The target is an EndoU domain-containing protein from Bacillota.

Target sequence: MLEQLEHTESFRENTVKHIFEGEVRRRQAKGYHYVNIEGTAGEAIPDTRVDLGNGVYEVDVKVNGVIKHAKSTIFPDTMSPQEVVDVINEAYNNREYIEGTRNTYSGTAKNGIKIDMFLDKNGKIISAFPSQNQ

Starting minibinder sequence: HLSEQEKAEAAAAYLLKKYPWLAKMSDDNLTFVGKVYLEAKAAIANGDEEYAGFENDEEIALQITYDLY

Predicted starting complex, target first:
């Protein structure tokens, strides 16, 4: 269960739910970057998948029936939820600021997946997701 | 009289002028930010509690940016 995920000390309170289940707030669907958990509010829309490399793909998603505006980049289906958290932490530990953005950083996990993330003013992860540029 | 698309684009241009970090977004995503910003401003004006807590236009734009990902 997602409640048993370890090594989330650098994540903001809602970040696990955002990444693994998705959310609807103020009539907008958001998040959902891992599809291999049954019974989540998030669903990938079939036939919209585009492979990006390293097992990463992007896909249209909906959360509780609300279609998300932008495609979500999705961590490889071969990874467990704990492996996803671990690679996010790897990227976080070698992150570099993306010049010209408000608070966007990018890092590369040991398995070669490039991960983009938004950080708050305290350095906590607001969201983390595979980069479209694999 | 402006279409909904033209209103969204005008809002996006307004936000981009104030917050140049928005320039990294695609045109489609920036127009979406403009659209949702106008919806948020209208909801705040109508007293919608779900939109309470935004202190300024940048906070609204930033939250919409996060919502795209």
């Amino acid at each position: 269960m997602l409640e048993q995920l370890e090594h989330t000390e650098s994540f903001r309170e809602n970040t696990v739910k955002h990444i693994f289940e998705g959310e609807v707030r103020r009539r907008q669907a958001k998040g959902y970057h891992y599809v291999n958990i049954e019974g989540t509010a998030g669903e990938a829309i079939p036939d919209t998948r585009v492979d990006l490399g390293n097992g990463v793909y992007e896909v249209d998603v909906k959360v509780n029936g609300v279609i998300k505006h932008a495609k979500s980049t999705i961590f490889p289906d071969t990874m467990s939820p704990q492996e996803v958290v671990d690679v996010i932490n790897e990227a976080y530990n070698n992150r570099e600021y993306i010049e010209g953005t408000r608070n966007t950083y990018s890092g590369t996990a040991k398995n070669g997946i490039k991960i983009d993330m938004f950080l708050d003013k305290n350095g906590k992860i607001i969201s983390a997701f595979p980069s479209q540029n694999q | 009289h402006l279409s909904e698309q033209e209103k969204a684009e005008a809002a996006a241009a307004y936000l981009l002028k104030k917050y140049p970090w928005l320039a990294k977004m695609s045109d489609d995503n920036l127009t979406f930010v403009g659209k949702v910003y106008l919806e948020a401003k209208a909801a705040i004006a109508n007293g919608d509690e779900e939109y309470a807590g935004f202190e300024n236009d940048e906070e609204i734009a930033l939250q919409i940016t996060y919502d795209l990902y």

All structures and effects on binding described here are computed predictions, not laboratory measurements.

## Mutant 1: p.Phe32His/p.Glu39Asp

Both mutations lie in binder helix 3, where Phe32 rests against target Gln28 and His69, and Glu39 grazes target Arg27 and Gln28. The predicted result is no net effect on binding, so the starting design remains the parent. His32 forms hydrogen bonds with Gln28 and His69, while Asp39 makes no lasting contact. The mutations may each be neutral, or they may cancel.

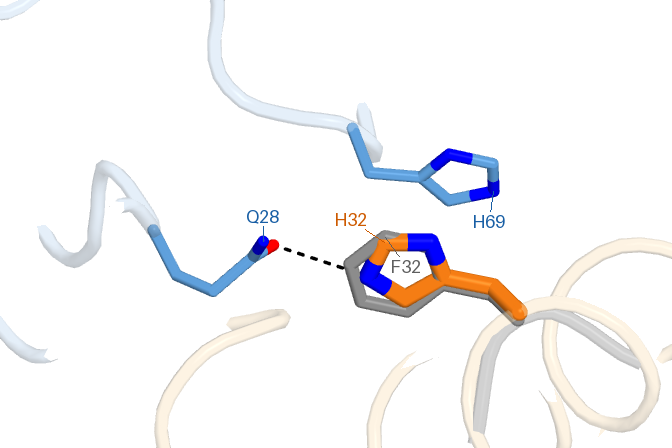
Binder p.Phe32His, with the old side chain gray, the new one orange, and target Gln28 and His69 blue. Here and below, any dashes link polar atoms that lie close in one sampled model; a bond that most other predictions lack is treated as absent in the text.

## Mutant 2: p.Tyr69Lys

The binder's terminal Tyr69 lies against target Phe118 and Phe129, and its backbone hydrogen-bonds to target His18, His33 and Lys68. With lysine here, the binder is predicted to bind more tightly, and this mutant becomes the parent. Lys69 keeps these contacts except the bond to Lys68, and binder Leu68 now reaches target Ala70. Lysine's flexible hydrocarbon stem may fit against the phenylalanines more easily than a rigid ring.

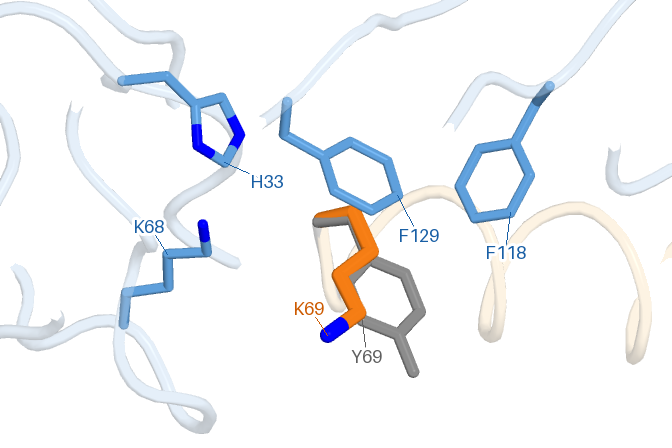
Binder p.Tyr69Lys with target His33, Lys68, Phe118 and Phe129.

## Mutant 3: p.Thr65Asp/p.Leu68Val

In binder helix 4, Thr65 brushes target Phe118, and Leu68 sits against target His69 and Ala70. The computed effect of replacing both is strongly unfavorable, and the parent stands. The mutant cannot be placed reliably on the target. A charge beside an aromatic ring or a shorter hydrophobic side chain could each be responsible.

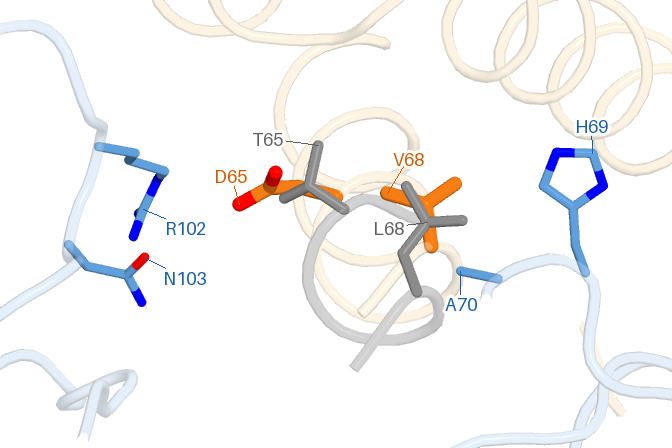
Binder p.Thr65Asp/p.Leu68Val with target His69, Ala70, Arg102 and Asn103.

## Mutant 4: p.Glu58Asp/p.Lys69Phe

This pair shortens Glu58 in binder helix 4, a salt-bridge partner of target Arg102, and replaces Lys69 with a ring beside target Phe118 and Phe129. What follows is a predicted impairment, and neither mutation is kept. Asp58 retains the bridge. Phe69 still meets both phenylalanines but loses the backbone bond to target His18, which may outweigh a new bond from binder Glu50 to the backbone of target Arg26.

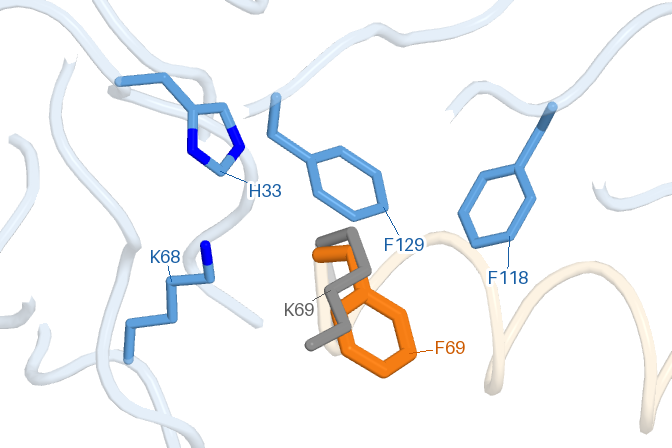
Binder p.Lys69Phe beside target His33, Lys68, Phe118 and Phe129.

## Mutant 5: p.Leu62Phe/p.Asp67Glu

In binder helix 4, Leu62 leans on target Arg102, and Asp67 forms a salt bridge with target Lys30. With both enlarged, the binder is expected to bind far less tightly, so the parent stays. Phe62 adds contact with target Asn103, which binder Tyr66 lets go. Glu67 still touches Lys30 but pairs its charge with target Arg26. Either rearrangement could account for the loss.

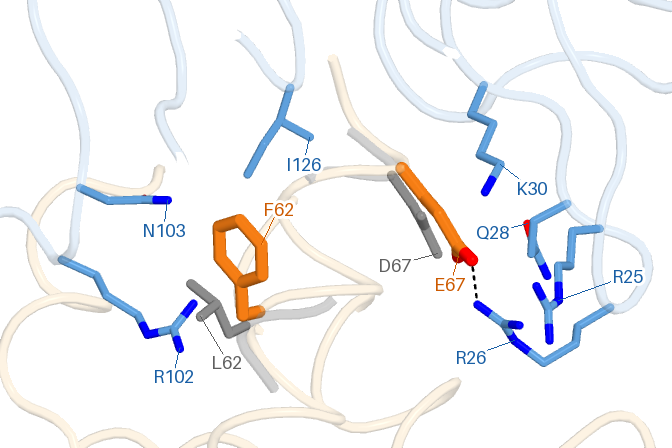
Binder p.Leu62Phe/p.Asp67Glu with target residues including Arg26, Lys30, Arg102 and Asn103.

## Mutant 6: p.Tyr66Ser

Tyr66, in binder helix 4, hydrogen-bonds to target Asn103 and lies across Asn103, Phe118 and Ile126. The predicted effect of serine is essentially null, and it is not adopted. Ser66 retains only the Phe118 contact, suggesting that the large ring brings little net benefit despite the surface it covers.

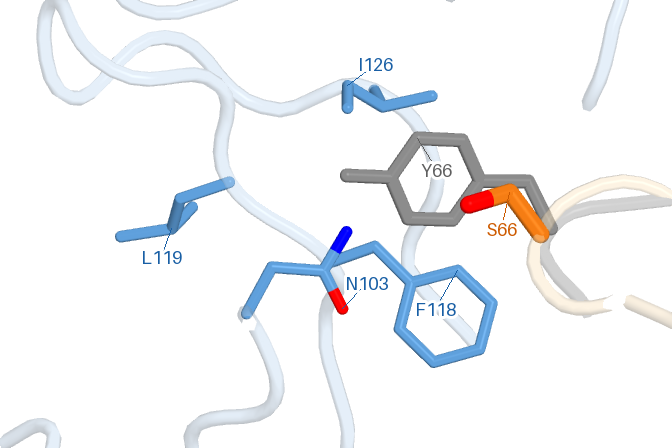
Binder p.Tyr66Ser near target Asn103, Phe118, Leu119 and Ile126.

## Mutant 7: p.Asp67Ile

A hydrophobic side chain replaces binder Asp67, the charged partner of target Lys30. A large impairment of binding is predicted, and the parent is retained. Ile67 touches target Gln28 and Lys30 but cannot form a salt bridge. The glutamate of mutant 5 also loses this pairing, so a charge placed precisely at Lys30 probably matters.

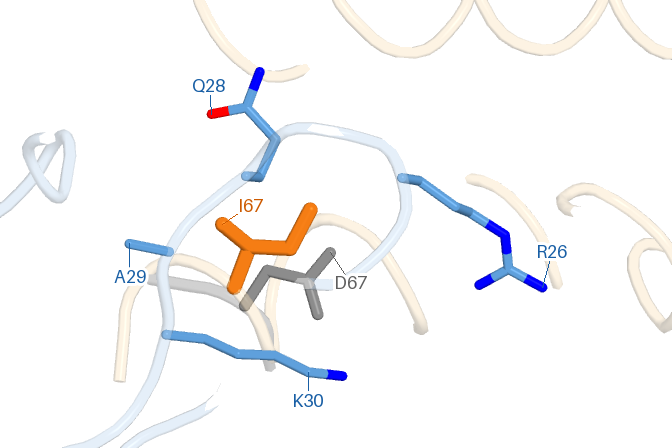
Binder p.Asp67Ile with target Arg26, Gln28, Ala29 and Lys30.

## Mutant 8: p.Glu39Met/p.Tyr51Leu

Binder Glu39 skims target Gln28, while Tyr51, in the loop before helix 4, rests on target Arg26. With both replaced, modelled binding is much weaker, and the pair is discarded. Met39 stays peripheral, and Leu51 still meets Arg26. Binder Glu50 and Phe54 no longer lie against that arginine, although binder Asp48 and Glu50 gain salt bridges to target Arg26 and Arg25, respectively. The new charge pairs may be a poor substitute for close loop packing.

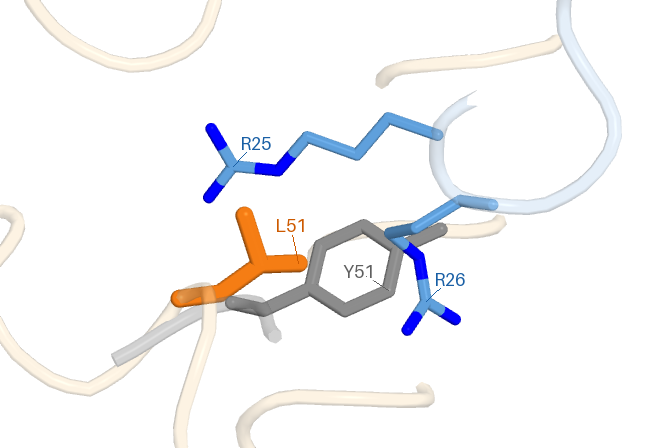
Binder p.Tyr51Leu beside target Arg25 and Arg26.

## Mutant 9: p.Asp28Phe/p.Leu68Asp

Asp28, in binder helix 3, hydrogen-bonds to target His69, and binder Leu68 contacts that histidine and target Ala70. The computed effect of this pair is strongly unfavorable, leaving the parent in place. No dependable binding geometry emerges. Removing a hydrogen-bond acceptor and charging a hydrophobic contact could both disturb recognition of His69.

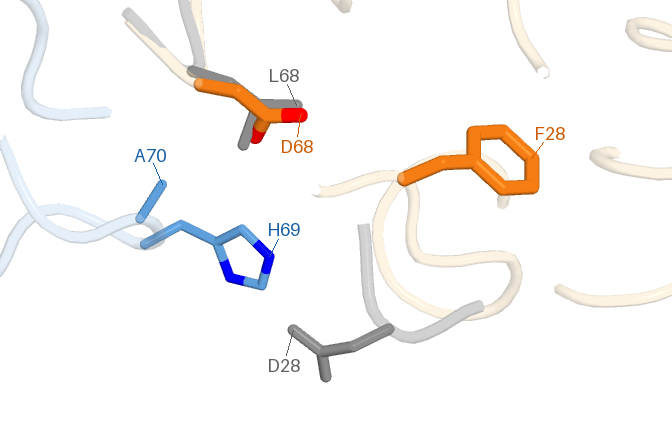
Binder p.Asp28Phe/p.Leu68Asp with target His69 and Ala70.

## Mutant 10: p.Glu59Phe

Phenylalanine replaces Glu59 of binder helix 4, which forms a salt bridge with target Arg102. No net effect on binding is predicted, and the parent keeps its glutamate. Phe59 has no persistent target contact. The bridge seems dispensable here, perhaps because binder Glu58 also pairs with Arg102.

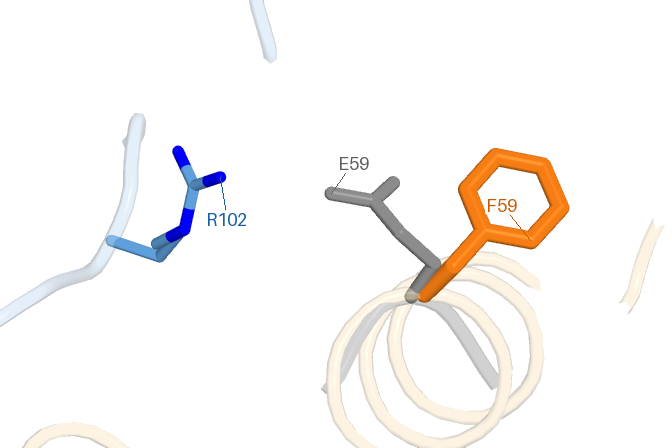
Binder p.Glu59Phe and target Arg102.

## Mutant 11: p.Phe54Glu/p.Tyr66Phe

Binder loop residue Phe54 lies against target Arg26, and binder Tyr66 hydrogen-bonds to target Asn103. With these mutations, the binder is predicted to bind less tightly, and neither is carried forward. Glu54 only grazes target Arg25, while Phe66 preserves the ring's packing without the hydrogen bond. Since Ser66 loses that bond at little cost, the missing ring at position 54 is the likelier cause, though it is not tested alone.

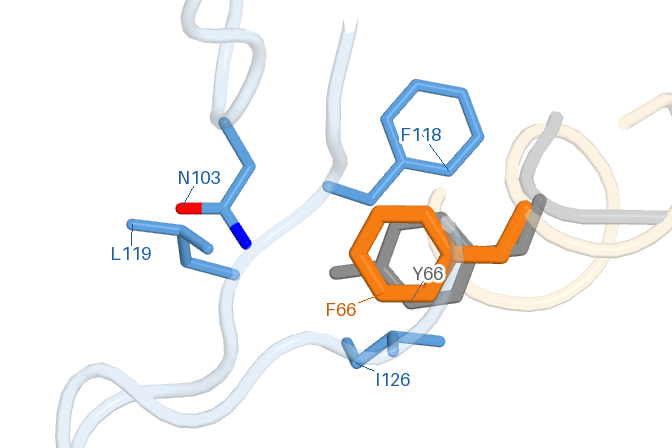
Binder p.Tyr66Phe with target Asn103, Phe118, Leu119 and Ile126.

## Mutant 12: p.Phe32His/p.Asn46Arg

In binder helix 3, Phe32 contacts target Gln28 and His69, whereas Asn46 has no stable target partner. The predicted effect of mutating both is favorable, making this the new parent. His32 hydrogen-bonds to Gln28 and His69 while keeping ring contact with the latter, and binder Val36 now meets Gln28. Arg46 makes no lasting contact. Polar matching plausibly helps, but the same bonds bring no net gain in mutant 1, so neither mutation earns sole credit.

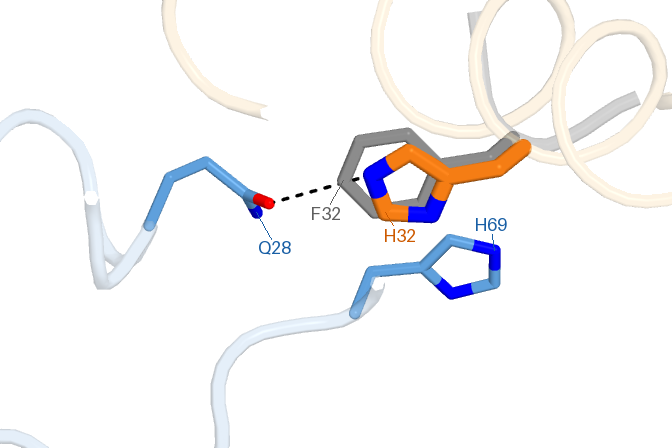
Binder p.Phe32His beside target Gln28 and His69.

## Mutant 13: p.Ala10Leu/p.Tyr66Glu

The binder changes at Ala10 in helix 1, which has no regular target contact, and at Tyr66, which covers target Asn103, Phe118 and Ile126. What follows is a predicted enhancement, and both mutations enter the parent. Glu66 hydrogen-bonds to Asn103 and touches Phe118, and binder Glu59 regains its bridge to target Arg102. An acid may suit the surroundings of that arginine. Leu10 stays off the interface but could help through the binder's own fold.

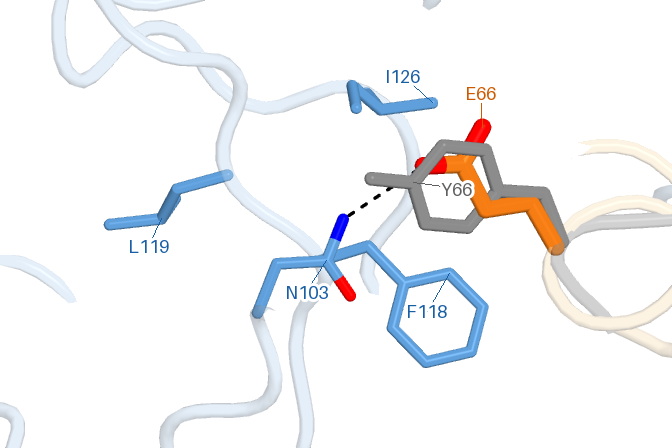
Binder p.Tyr66Glu near target Asn103, Phe118, Leu119 and Ile126.

## Mutant 14: p.Val36Ile

Val36, in binder helix 3, sits against target Gln28. With isoleucine, the binder is expected to bind far less tightly, so valine stays. Ile36 keeps the contact, but binder Tyr51 loses a hydrogen bond to the backbone of target Arg26. The extra methyl group may shift the fit, although the contacts do not fully explain so large an effect.

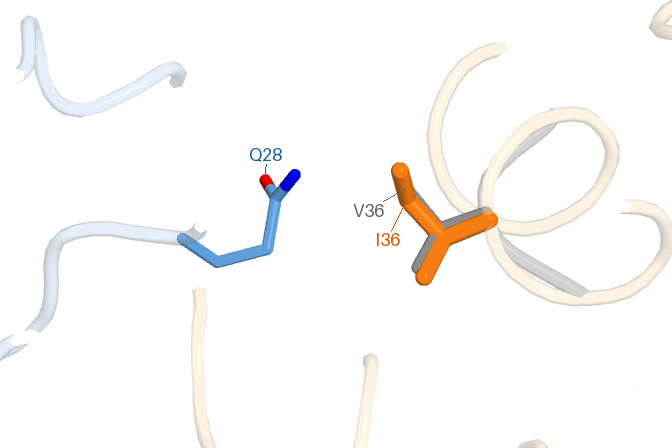
Binder p.Val36Ile and target Gln28.

## Mutant 15: p.Gln63Asn/p.Lys69Tyr

Gln63, in binder helix 4, brushes target Arg26 and Lys30, and the backbone of binder Lys69 now bonds to target His18, His33 and Ser127. The computed effect of replacing both is strongly unfavorable, and the parent stands. Asn63 gains a hydrogen bond to Arg26, while binder Tyr51 loses its own. Tyr69 meets target Phe118 and Phe129 but bonds only to His33. As in mutant 4, a terminal ring may hold the backbone in a poorer position.

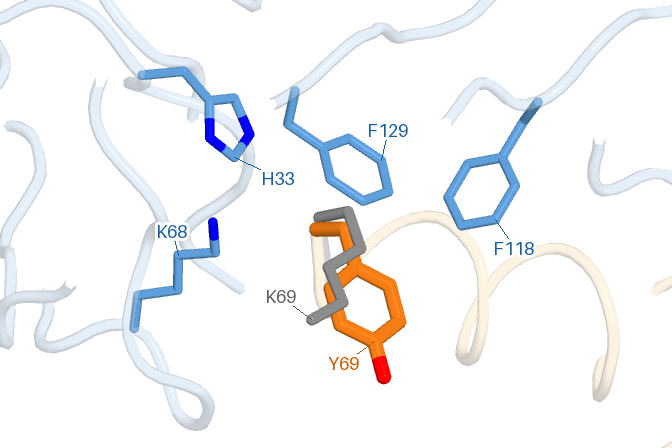
Binder p.Lys69Tyr with target His33, Lys68, Phe118 and Phe129.

## Mutant 16: p.Glu66Asp

Binder Glu66, which engages target Asn103 and Phe118, is shortened by a methylene group. A large impairment of binding is predicted, and glutamate is retained. Asp66 keeps both partners, yet binder Tyr51 loses its bond to target Arg26 and binder Glu59 its bridge to target Arg102. Small size alone is an unlikely cause, since serine is tolerated in an earlier parent. The shorter acid may instead pull the binder out of position as it reaches Asn103.

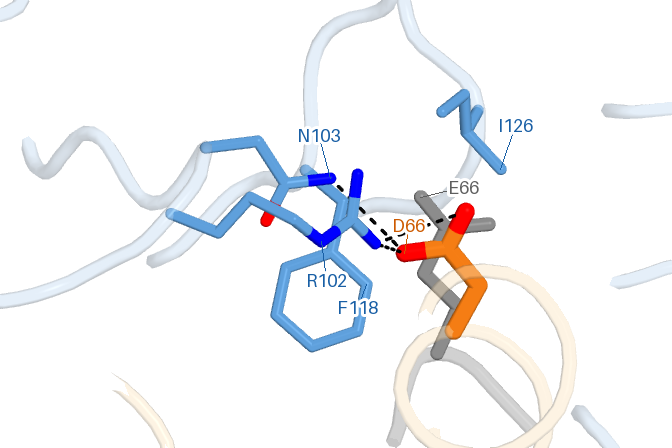
Binder p.Glu66Asp with target Arg102, Asn103, Phe118 and Ile126.

## Mutant 17: p.His32Gln/p.Leu62Glu

Binder His32 hydrogen-bonds to target Gln28 and His69, and binder Leu62 lies along target Arg102. With both replaced, modelled binding is much weaker, and the parent is unchanged. The complex is too uncertain for contacts to be assigned. Loss of the histidine ring, the leucine's hydrophobic surface or both may be responsible.

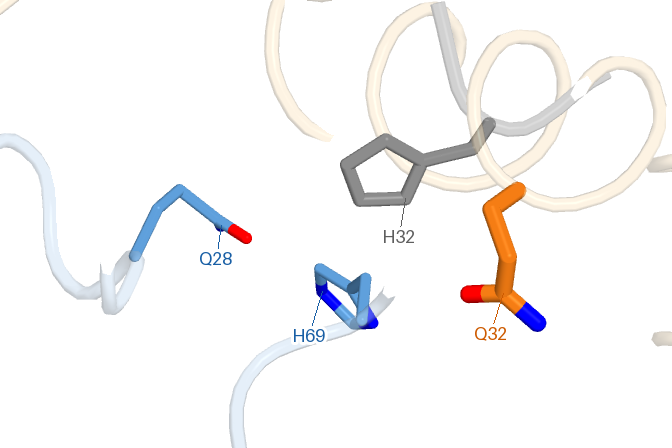
Binder p.His32Gln with target Gln28 and His69.

## Mutant 18: p.Tyr51Phe/p.Glu59Leu

Binder Tyr51 rests on target Arg26 and bonds to its backbone, while binder Glu59 pairs with target Arg102. The predicted effect of removing both polar groups is strongly unfavorable, and neither mutation is kept. No reliable arrangement on the target is found. The tolerance of p.Glu59Phe points tentatively to the tyrosine hydroxyl, although that comparison involves an earlier parent.

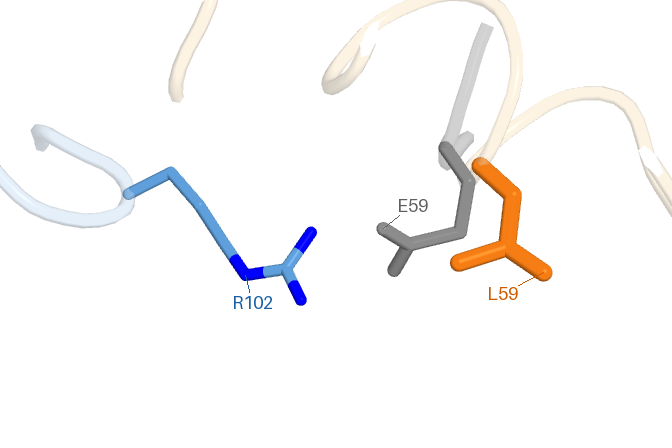
Binder p.Glu59Leu, laid onto the parent's pose, with target Arg102.

## The resulting design

The best design is mutant 13, which carries p.Ala10Leu/p.Phe32His/p.Asn46Arg/p.Tyr66Glu/p.Tyr69Lys. It is predicted to bind far better than the starting design, with a confidently modelled interface.

Final sequence: HLSEQEKAELAAAYLLKKYPWLAKMSDDNLTHVGKVYLEAKAAIARGDEEYAGFENDEEIALQITEDLK

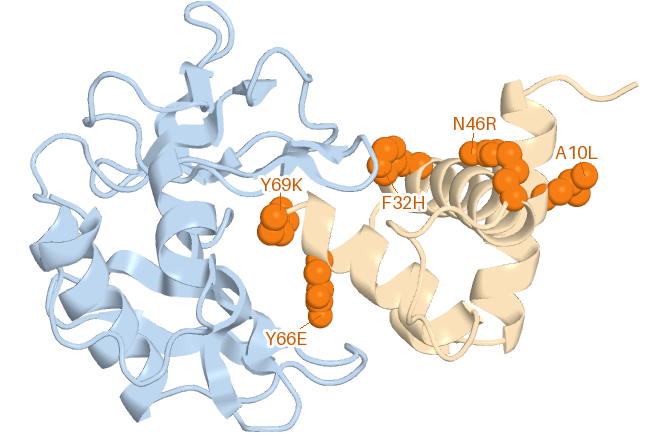
The final complex, with the target pale blue, the binder pale orange and side chains that differ from the start as orange spheres.

On binder helix 4, the predictions favor a short acid at position 67 for target Lys30, glutamate at 66 for target Asn103, and an acid at 58 with leucine at 62 for target Arg102. At terminal position 69, they prefer lysine to an aromatic residue, lying against target Phe118 and Phe129 with its backbone bonded to target His18, His33 and Ser127.

Around target His69, the favored binder offers hydrogen bonds from Asp28, Asn29 and His32, and hydrophobic contact from Leu68. Its compact Val36 meets target Gln28, and its Tyr51 and Phe54 rings lie against target Arg26, with the tyrosine also bonding to the backbone.

The clearest changes to avoid, each predicted to be costly on its own, are isoleucine at binder position 36 or 67 and aspartate at 66. Paired mutations also caution against removing the loop's rings or tyrosine hydroxyl, or replacing binder Leu62 or Leu68.